Target, an archaeal SET domain-containing protein: MPDIVVKKSRISGIGVFAARDFKEGDIVLKWDTGYILTKAEFEKMTREDKRYITFFDKKYVFMQPPERYVNHSCNPNTIGKDFCDVANKDISKGEEITSDYSDYADEDLNFECRCKGKSCKGFVKYQAPKDNI

Starting design, a 90-residue minibinder: GLTVDPGGLVTYRHAGREAAYQLPLPRIRFRSRAELDRVNEEILAALQRVIGEILADPSLSPREADEIILAFLEQPDARYDADLAELEAQ

The site spans the target's strand residues Val5 to Lys8, Ile14 and Phe62, loop residues Gly13 and Pro65, and helical residues Tyr52, Arg68 and Tyr69. The binder's first helix runs past target Val5, Val6 and Pro65, while its second covers the rest. Nothing here is measured in a lab: every structure and outcome is a computed prediction.

## Round 1: positions 55, 70 and 73

Applied to this binder, leucine 55 to methionine, leucine 70 to tyrosine and leucine 73 to glutamate are together predicted to be very detrimental to binding. In the starting design, Leu55 rests on target Pro65, Leu70 on target Gly13 and Ile14, and Leu73 on target Lys7, Lys8 and Ile14. The variant has no reliable placement. Polar groups near target Ile14 may be costly, but no mutation is isolated.

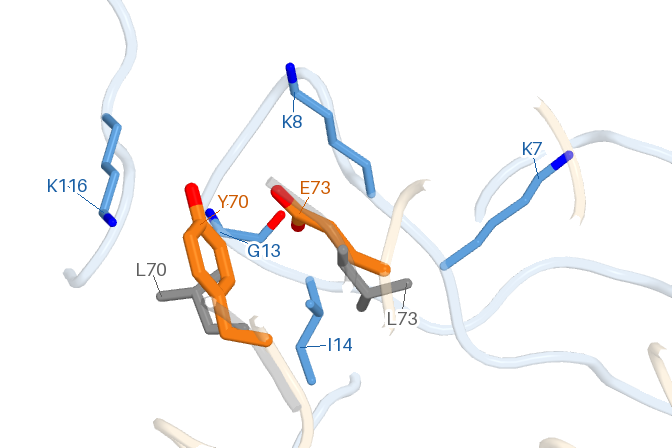
Leucine 73 to glutamate and leucine 70 to tyrosine near target Lys7, Lys8, Gly13 and Ile14, with old side chains gray, new ones orange and target residues blue. Dashes in these pictures mark polar contacts in a single prediction; the description keeps to bonds found in a majority of the models.

## Round 2: position 66

For the aspartate 66 to glutamate variant, predicted binding shows a large loss relative to the running best. Binder Asp66, on the second helix, hydrogen-bonds to target Tyr52 and Tyr69 and forms a salt bridge with target Arg68. Glutamate keeps the charge, yet yields no dependable complex. Its extra methylene probably carries the carboxylate past these partners.

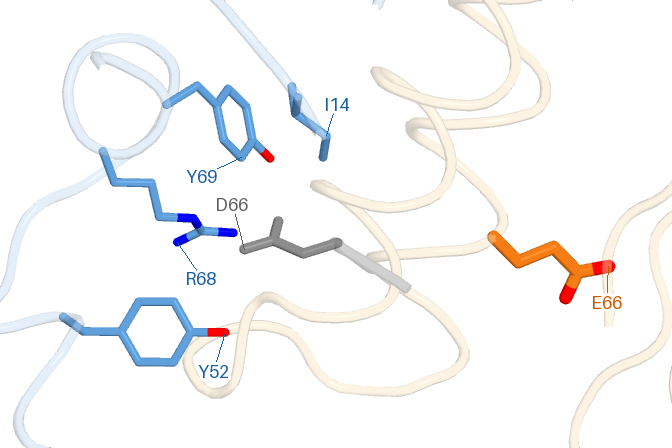
Aspartate 66 to glutamate, overlaid on the earlier pose, with target Tyr52, Arg68 and Tyr69.

## Round 3: position 66

Aspartate 66 to glutamine, when placed in the running best, shifts predicted binding very unfavorably. Glutamine can hydrogen-bond, but it has glutamate's length and no charge to pair with target Arg68. Again the docking is uncertain, which suggests that polarity alone is not enough.

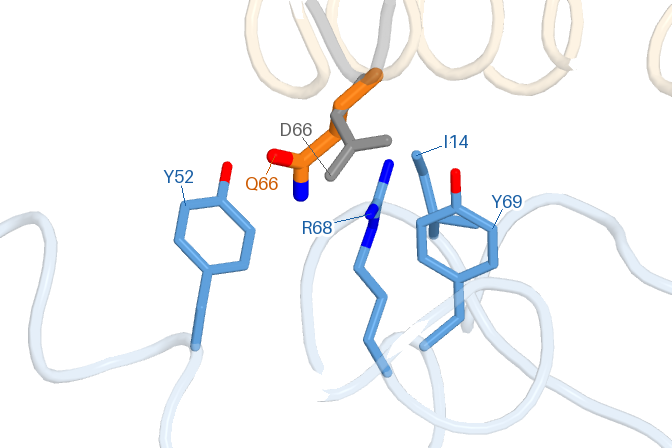
Aspartate 66 to glutamine, overlaid on the earlier pose, with target Tyr52, Arg68 and Tyr69.

## Round 4: positions 51, 55 and 74

Together, isoleucine 51 to threonine, leucine 55 to tyrosine and glutamate 74 to methionine push predicted binding sharply downward. The variant does not settle convincingly on the target. Threonine offers target Val6 less nonpolar surface, tyrosine adds bulk by target Pro65, and methionine cannot keep the salt bridge to target Lys8. Any of these could contribute.

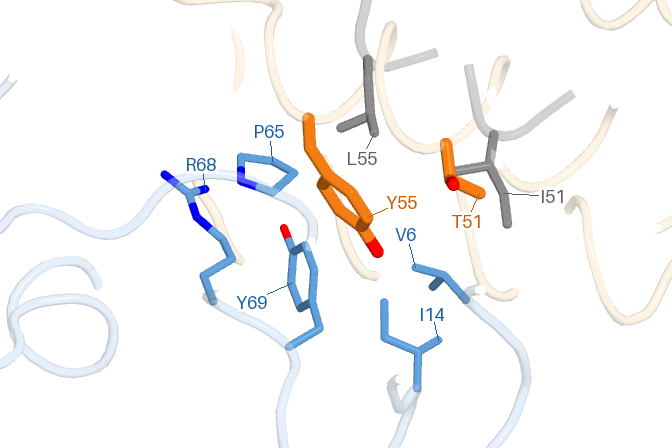
Leucine 55 to tyrosine and isoleucine 51 to threonine, with target Val6, Pro65 and Tyr69.

## Round 5: positions 41, 44 and 69

Adding glutamate 41 to glutamine, leucine 44 to isoleucine and isoleucine 69 to methionine should make predicted binding much weaker. The first removes the charge paired with target Lys93, and the others reshape side chains lying against target Val5 and Ile14. These are mild substitutions, and with no trustworthy structure the cause stays open.

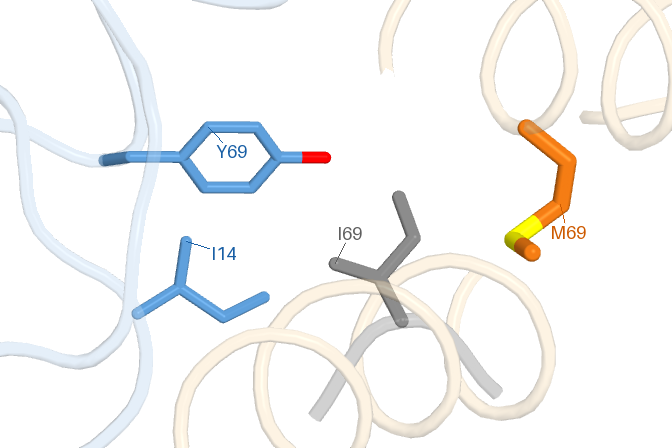
Isoleucine 69 to methionine, overlaid on the earlier pose, with target Ile14 and Tyr69.

## Round 6: positions 66, 69 and 73

As a result of aspartate 66 to methionine, isoleucine 69 to valine and leucine 73 to alanine, computed affinity decreases steeply. No clear binding mode emerges. Methionine cannot reproduce the polar bonds to target Tyr52, Arg68 and Tyr69, so it is the likeliest cause given rounds 2 and 3. The two smaller side chains near target Ile14 cannot be judged from this variant.

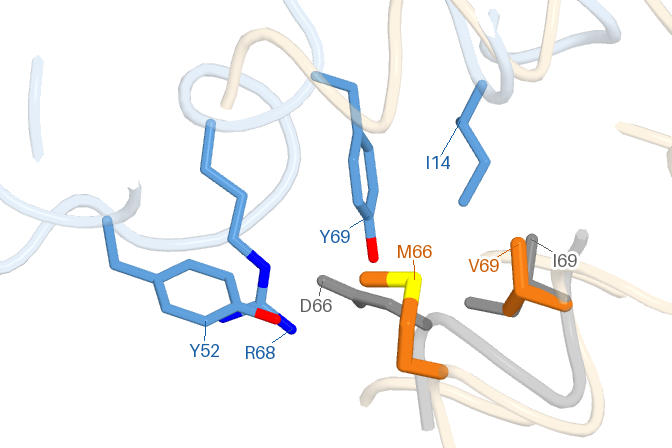
Aspartate 66 to methionine and isoleucine 69 to valine, overlaid on the earlier pose, with target Ile14, Tyr52, Arg68 and Tyr69.

## Round 7: position 44

Applied to this binder, leucine 44 to phenylalanine is predicted to be detrimental to binding. Leu44, on the first helix, touches target Val5, whereas the ring lies against target Lys7 instead. Binder Glu74 also loses its salt bridge to target Lys8. The larger side chain may fit this strand less well, though the complex still forms in the model.

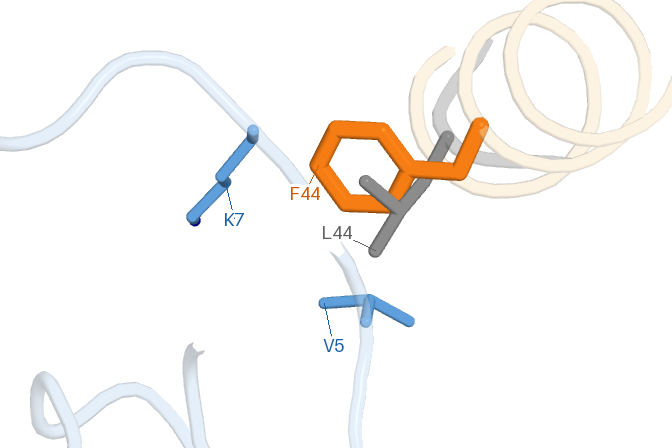
Leucine 44 to phenylalanine, with target Val5 and Lys7.

## Round 8: position 48

With glutamine 48 to leucine, the predicted result is a large loss in binding relative to the running best. Binder Gln48 lies across target Val5 and Val6 and hydrogen-bonds to the Val6 backbone. Leucine might seem a good match for two valines, but the binder's position becomes uncertain. The strand's backbone probably needs a polar partner.

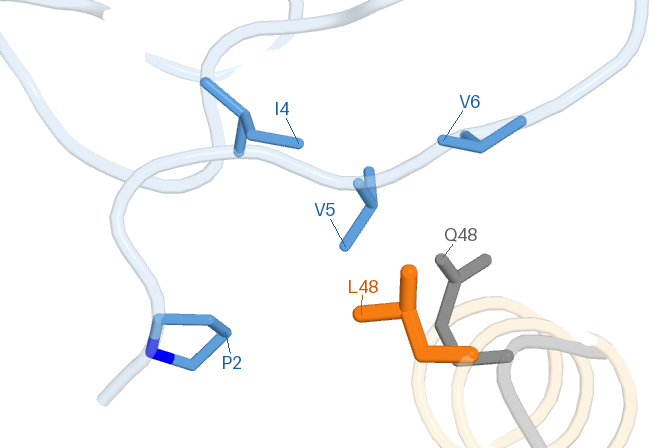
Glutamine 48 to leucine, overlaid on the earlier pose, with target Ile4, Val5 and Val6.

## Round 9: positions 44, 48 and 73

Leucine 44 to isoleucine, glutamine 48 to methionine and leucine 73 to serine, when placed in the running best, shift predicted binding strongly for the worse. All three face the target's Val5 to Lys8 stretch, and no credible arrangement is found. Methionine cannot make glutamine's backbone hydrogen bond and serine gives up nonpolar surface, but their shares are unknown.

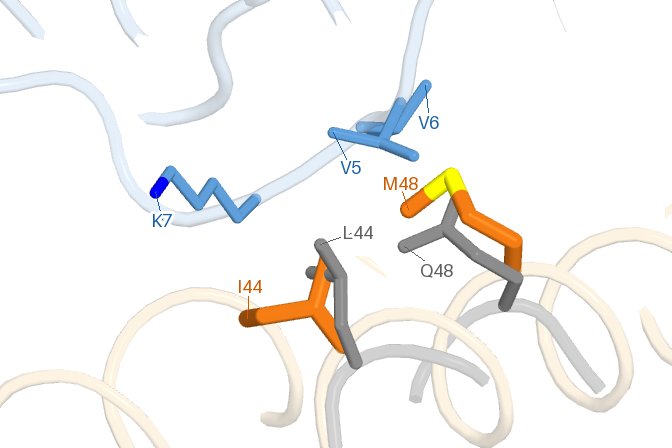
Glutamine 48 to methionine and leucine 44 to isoleucine, overlaid on the earlier pose, with target Val5, Val6 and Lys7.

## Round 10: position 76

Basically, proline 76 to phenylalanine pushes predicted binding far upward, and the variant becomes the running best. Neither residue makes lasting contact with the target. Elsewhere, binder Asp66, Leu73 and Asp77 gain packing against target Ile14, Val6 and Lys8, respectively. Binder Leu44 leaves target Val5, binder Pro62 leaves target Phe62, and binder Glu74 loses its salt bridge.

These trades do not explain so large a gain. Proline lacks the backbone NH that a helix uses for hydrogen bonding, so replacing it may steady the second helix. The new ring could also help the binder's own packing.

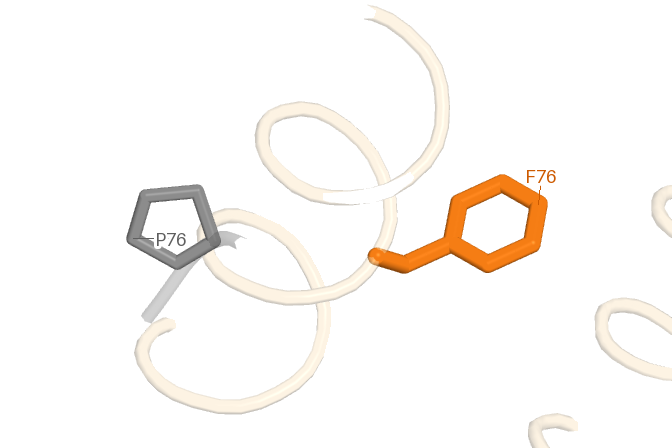
Proline 76 to phenylalanine, with the old binder overlaid on the new pose and no target residue near enough to draw.

## Round 11: position 73

Adding leucine 73 to phenylalanine to the running best should make binding much weaker in the model. Leu73 reaches target Val6, Lys7, Lys8 and Ile14, while the ring reaches only the lysines. Binder Ile51 and Asp77 lose their contacts with target Val6 and Lys8, and new ones, including a salt bridge from binder Arg63 to target Glu48, do not compensate. The ring is probably too bulky and displaces the binder.

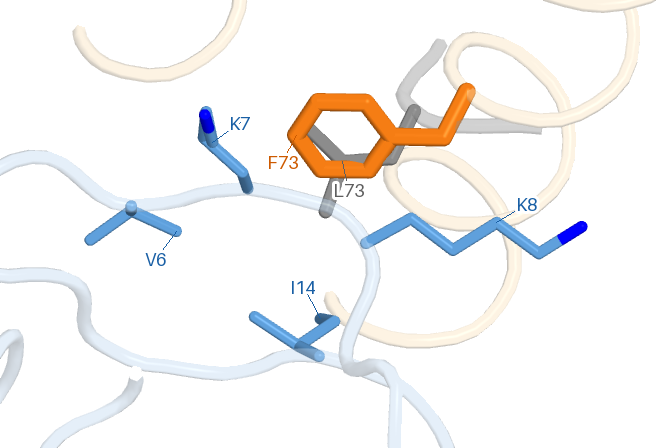
Leucine 73 to phenylalanine, with target Val6, Lys7, Lys8 and Ile14.

## Round 12: positions 55, 69 and 73

As a result of leucine 55 to asparagine, isoleucine 69 to valine and leucine 73 to alanine, predicted affinity increases, and all three are carried forward. Binder Asn55 stays against target Pro65 and adds a hydrogen bond to target Tyr69. Binder Val69 still meets target Ile14, while Ala73 keeps only target Lys7 and Lys8. Binder Leu44 and Pro62 regain target Val5 and Phe62.

The new hydrogen bond and a closer fit of smaller side chains are both plausible causes, and neither is isolated. The valine and alanine also appeared in round 6, which strengthens the suspicion against Met66, although that binder still had Pro76.

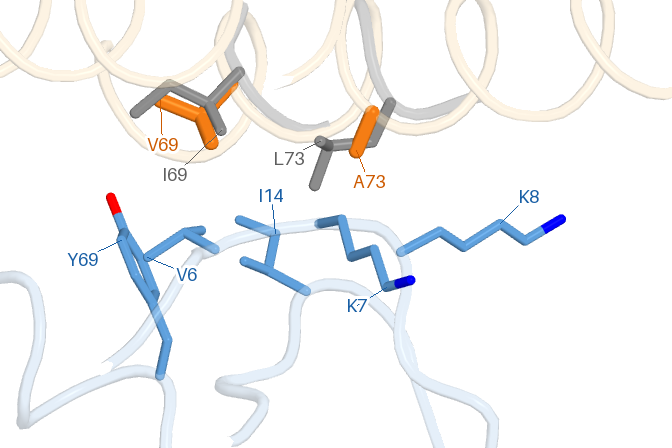
Leucine 73 to alanine and isoleucine 69 to valine, with target Val6, Lys7, Lys8 and Ile14.

## Round 13: positions 47, 63 and 77

Applied to this binder, leucine 47 to tyrosine, arginine 63 to isoleucine and aspartate 77 to tyrosine are predicted to be highly detrimental to binding. In the running best, Arg63 forms salt bridges with target Glu48 and Asp49, Leu47 only grazes target Val6 and Lys7, and Asp77 sits against target Lys8. The variant cannot be placed reliably. Losing the charge pairs is a plausible cause, as is crowding by either tyrosine.

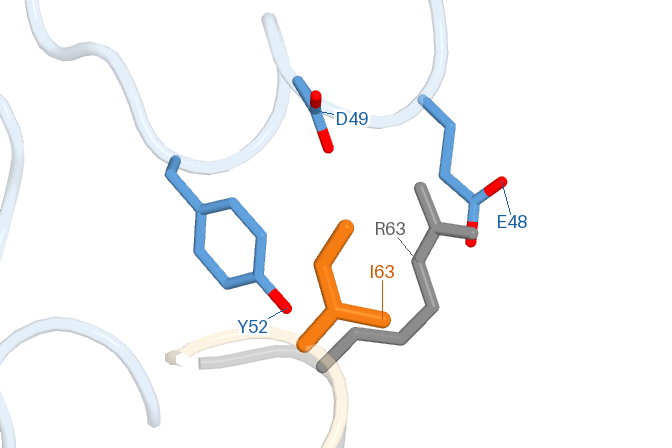
Arginine 63 to isoleucine, overlaid on the earlier pose, with target Glu48, Asp49 and Tyr52.

## Round 14: positions 62, 66 and 73

For proline 62 to leucine, aspartate 66 to valine and alanine 73 to glutamate, modelled binding falls far below the running best, with no well-defined complex. Binder Pro62 normally nestles against target Tyr52 and Phe62, and Ala73 against the target's two lysines. Valine removes the polar network at position 66, which might suffice alone, so little is learned about the other two mutations.

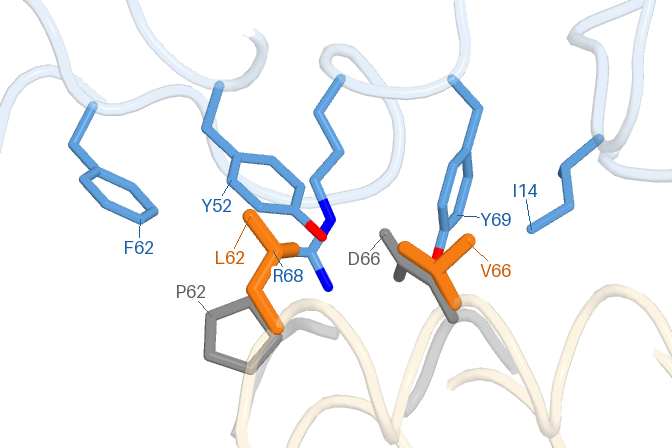
Aspartate 66 to valine and proline 62 to leucine, overlaid on the earlier pose, with target Tyr52, Phe62, Arg68 and Tyr69.

## Round 15: positions 69, 70 and 74

Valine 69 to isoleucine, leucine 70 to phenylalanine and glutamate 74 to isoleucine, when placed in the running best, shift expected binding heavily downward. The docking becomes doubtful. The first two add bulk against target Ile14, and the third removes an acid beside target Lys8. Since Ile69 was present in earlier well-placed designs, the other two are the stronger suspects.

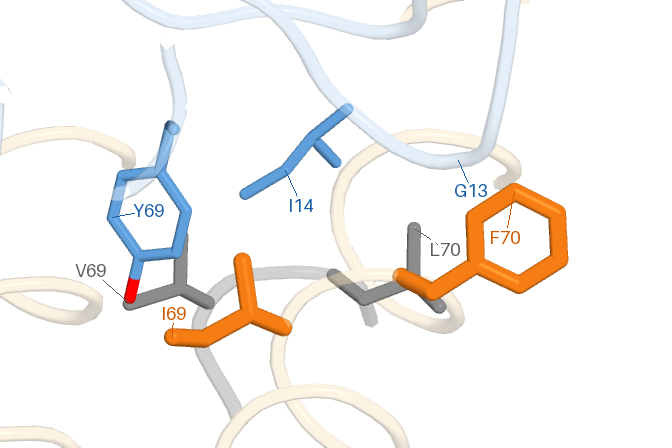
Leucine 70 to phenylalanine and valine 69 to isoleucine, with target Gly13, Ile14 and Tyr69.

## Round 16: position 48

On its own, glutamine 48 to methionine pushes predicted binding downward. Methionine keeps the packing on target Val5 and Val6 and extends it to target Ile4, but loses the backbone hydrogen bond. Binder Arg63 also loses its salt bridge to target Asp49, and binder Asp66 its hydrogen bond to target Tyr52. As with leucine in round 8, nonpolar surface seems a poor substitute for the amide.

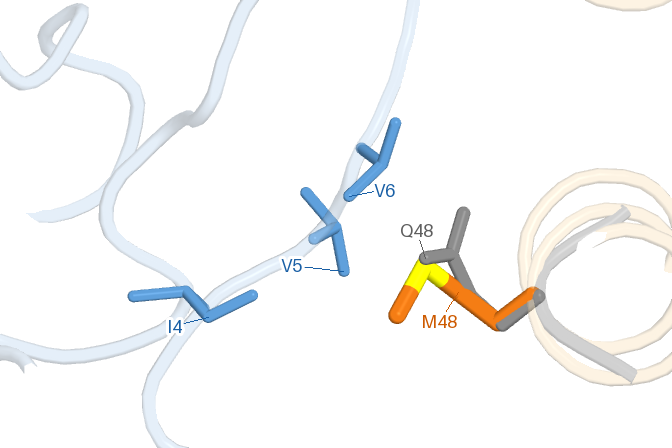
Glutamine 48 to methionine, with target Ile4, Val5 and Val6.

## Round 17: positions 48, 51 and 77

Adding glutamine 48 to arginine, isoleucine 51 to methionine and aspartate 77 to tryptophan should make predicted binding far weaker. The binder adopts a different pose. Its Arg48 leaves the target's valines for the Lys30 backbone, Asp32 and a salt bridge with Glu67. Binder Met51 spreads from target Val6 to Pro65 and Tyr69, and Trp77 lands on target Pro2 and Val5 instead of Lys8. The new contacts apparently cannot replace the original fit.

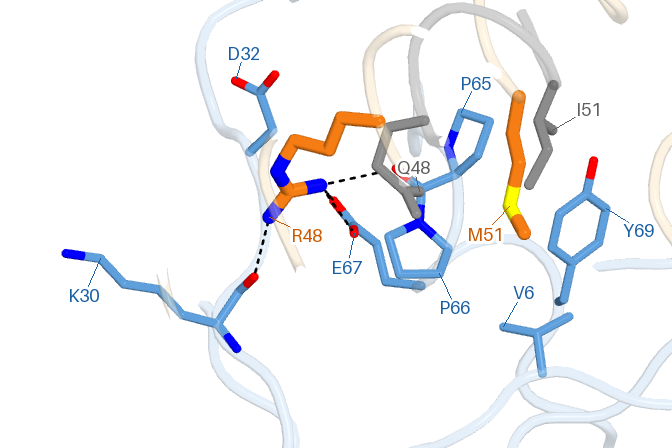
Glutamine 48 to arginine and isoleucine 51 to methionine, the old binder overlaid on the new pose, with target Val6, Lys30, Asp32, Pro65 and Glu67.

## Round 18: positions 47, 62 and 70

As a result of leucine 47 to valine, proline 62 to alanine and leucine 70 to valine, computed affinity drops greatly, and no firm pose remains. All three side chains shrink. Binder Leu47 makes little contact to begin with, so thinner packing at position 62 on target Tyr52 and Phe62, or at position 70 on target Gly13 and Ile14, is the likelier cause.

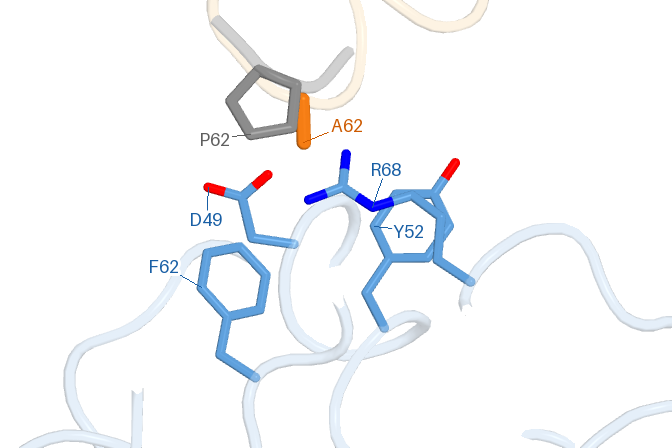
Proline 62 to alanine, with target Asp49, Tyr52, Phe62 and Arg68.

## Round 19: position 73

Applied to this binder, alanine 73 to glutamate is predicted to be severely detrimental to binding. An acid beside target Lys7 and Lys8 looks attractive, yet the prediction gives no secure placement. Leucine here also reached target Val6 and Ile14, so a carboxylate would probably be partly buried in nonpolar surroundings. The same mutation to glutamate may have contributed in rounds 1 and 14.

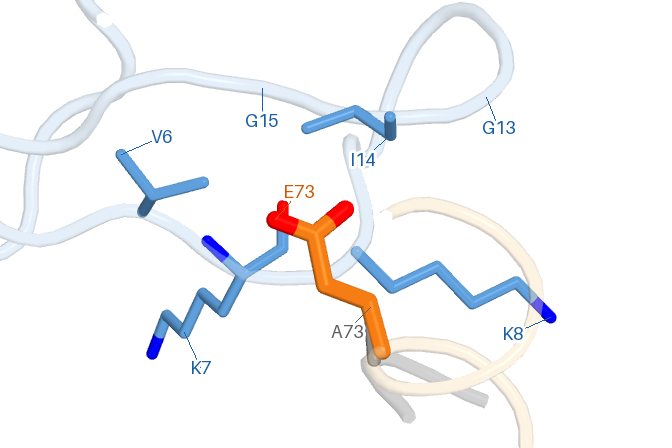
Alanine 73 to glutamate, overlaid on the earlier pose, with target Val6, Lys7, Lys8 and Ile14.

## The overall design

The best design is the one from round 12, carrying Asn55, Val69, Ala73 and Phe76. Its predicted binding is far better than the start's, and its interface is modelled with confidence.

Final sequence: GLTVDPGGLVTYRHAGREAAYQLPLPRIRFRSRAELDRVNEEILAALQRVIGEINADPSLSPREADEIVLAFAEQFDARYDADLAELEAQ

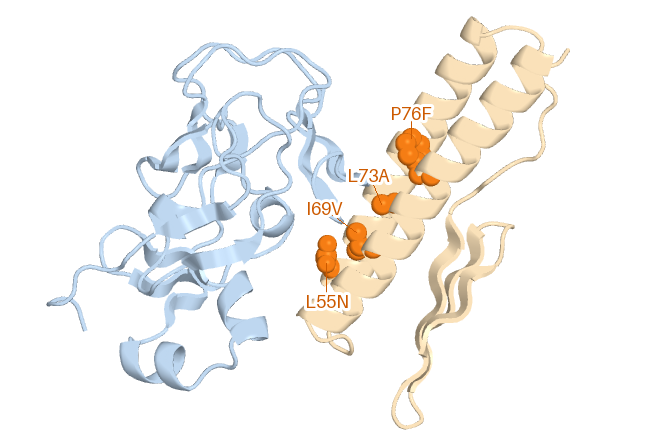
The final complex, with the target pale blue, the binder pale orange and side chains that differ from the start as orange spheres.

## What this target wants

The predictions favor two polar anchors on the binder. One is aspartate at 66, short and charged, meeting target Tyr52, Arg68 and Tyr69. The other is glutamine at 48, bonded to the target Val6 backbone. Even close relatives fare badly at 66, and nonpolar replacements lose ground at 48.

Around these, the predictions favor modest nonpolar side chains: binder Leu44 and Ile51 on the target's valines, Pro62 on target Tyr52 and Phe62, Val69 and Leu70 on target Ile14, and alanine or leucine at 73. Binder Asn55 adds a bond to target Tyr69, Arg63 pairs with target Glu48 and Asp49, and Glu74 and Asp77 flank target Lys8. Apart from 44 and 73, these positions were changed only in combination, so their individual roles are less certain.

The predictions disfavor phenylalanine at binder positions 44 and 73, and glutamate at 73 despite the nearby lysines. They strongly prefer phenylalanine to proline at 76, which suggests that this target rewards a well-formed second helix even where the binder does not touch it.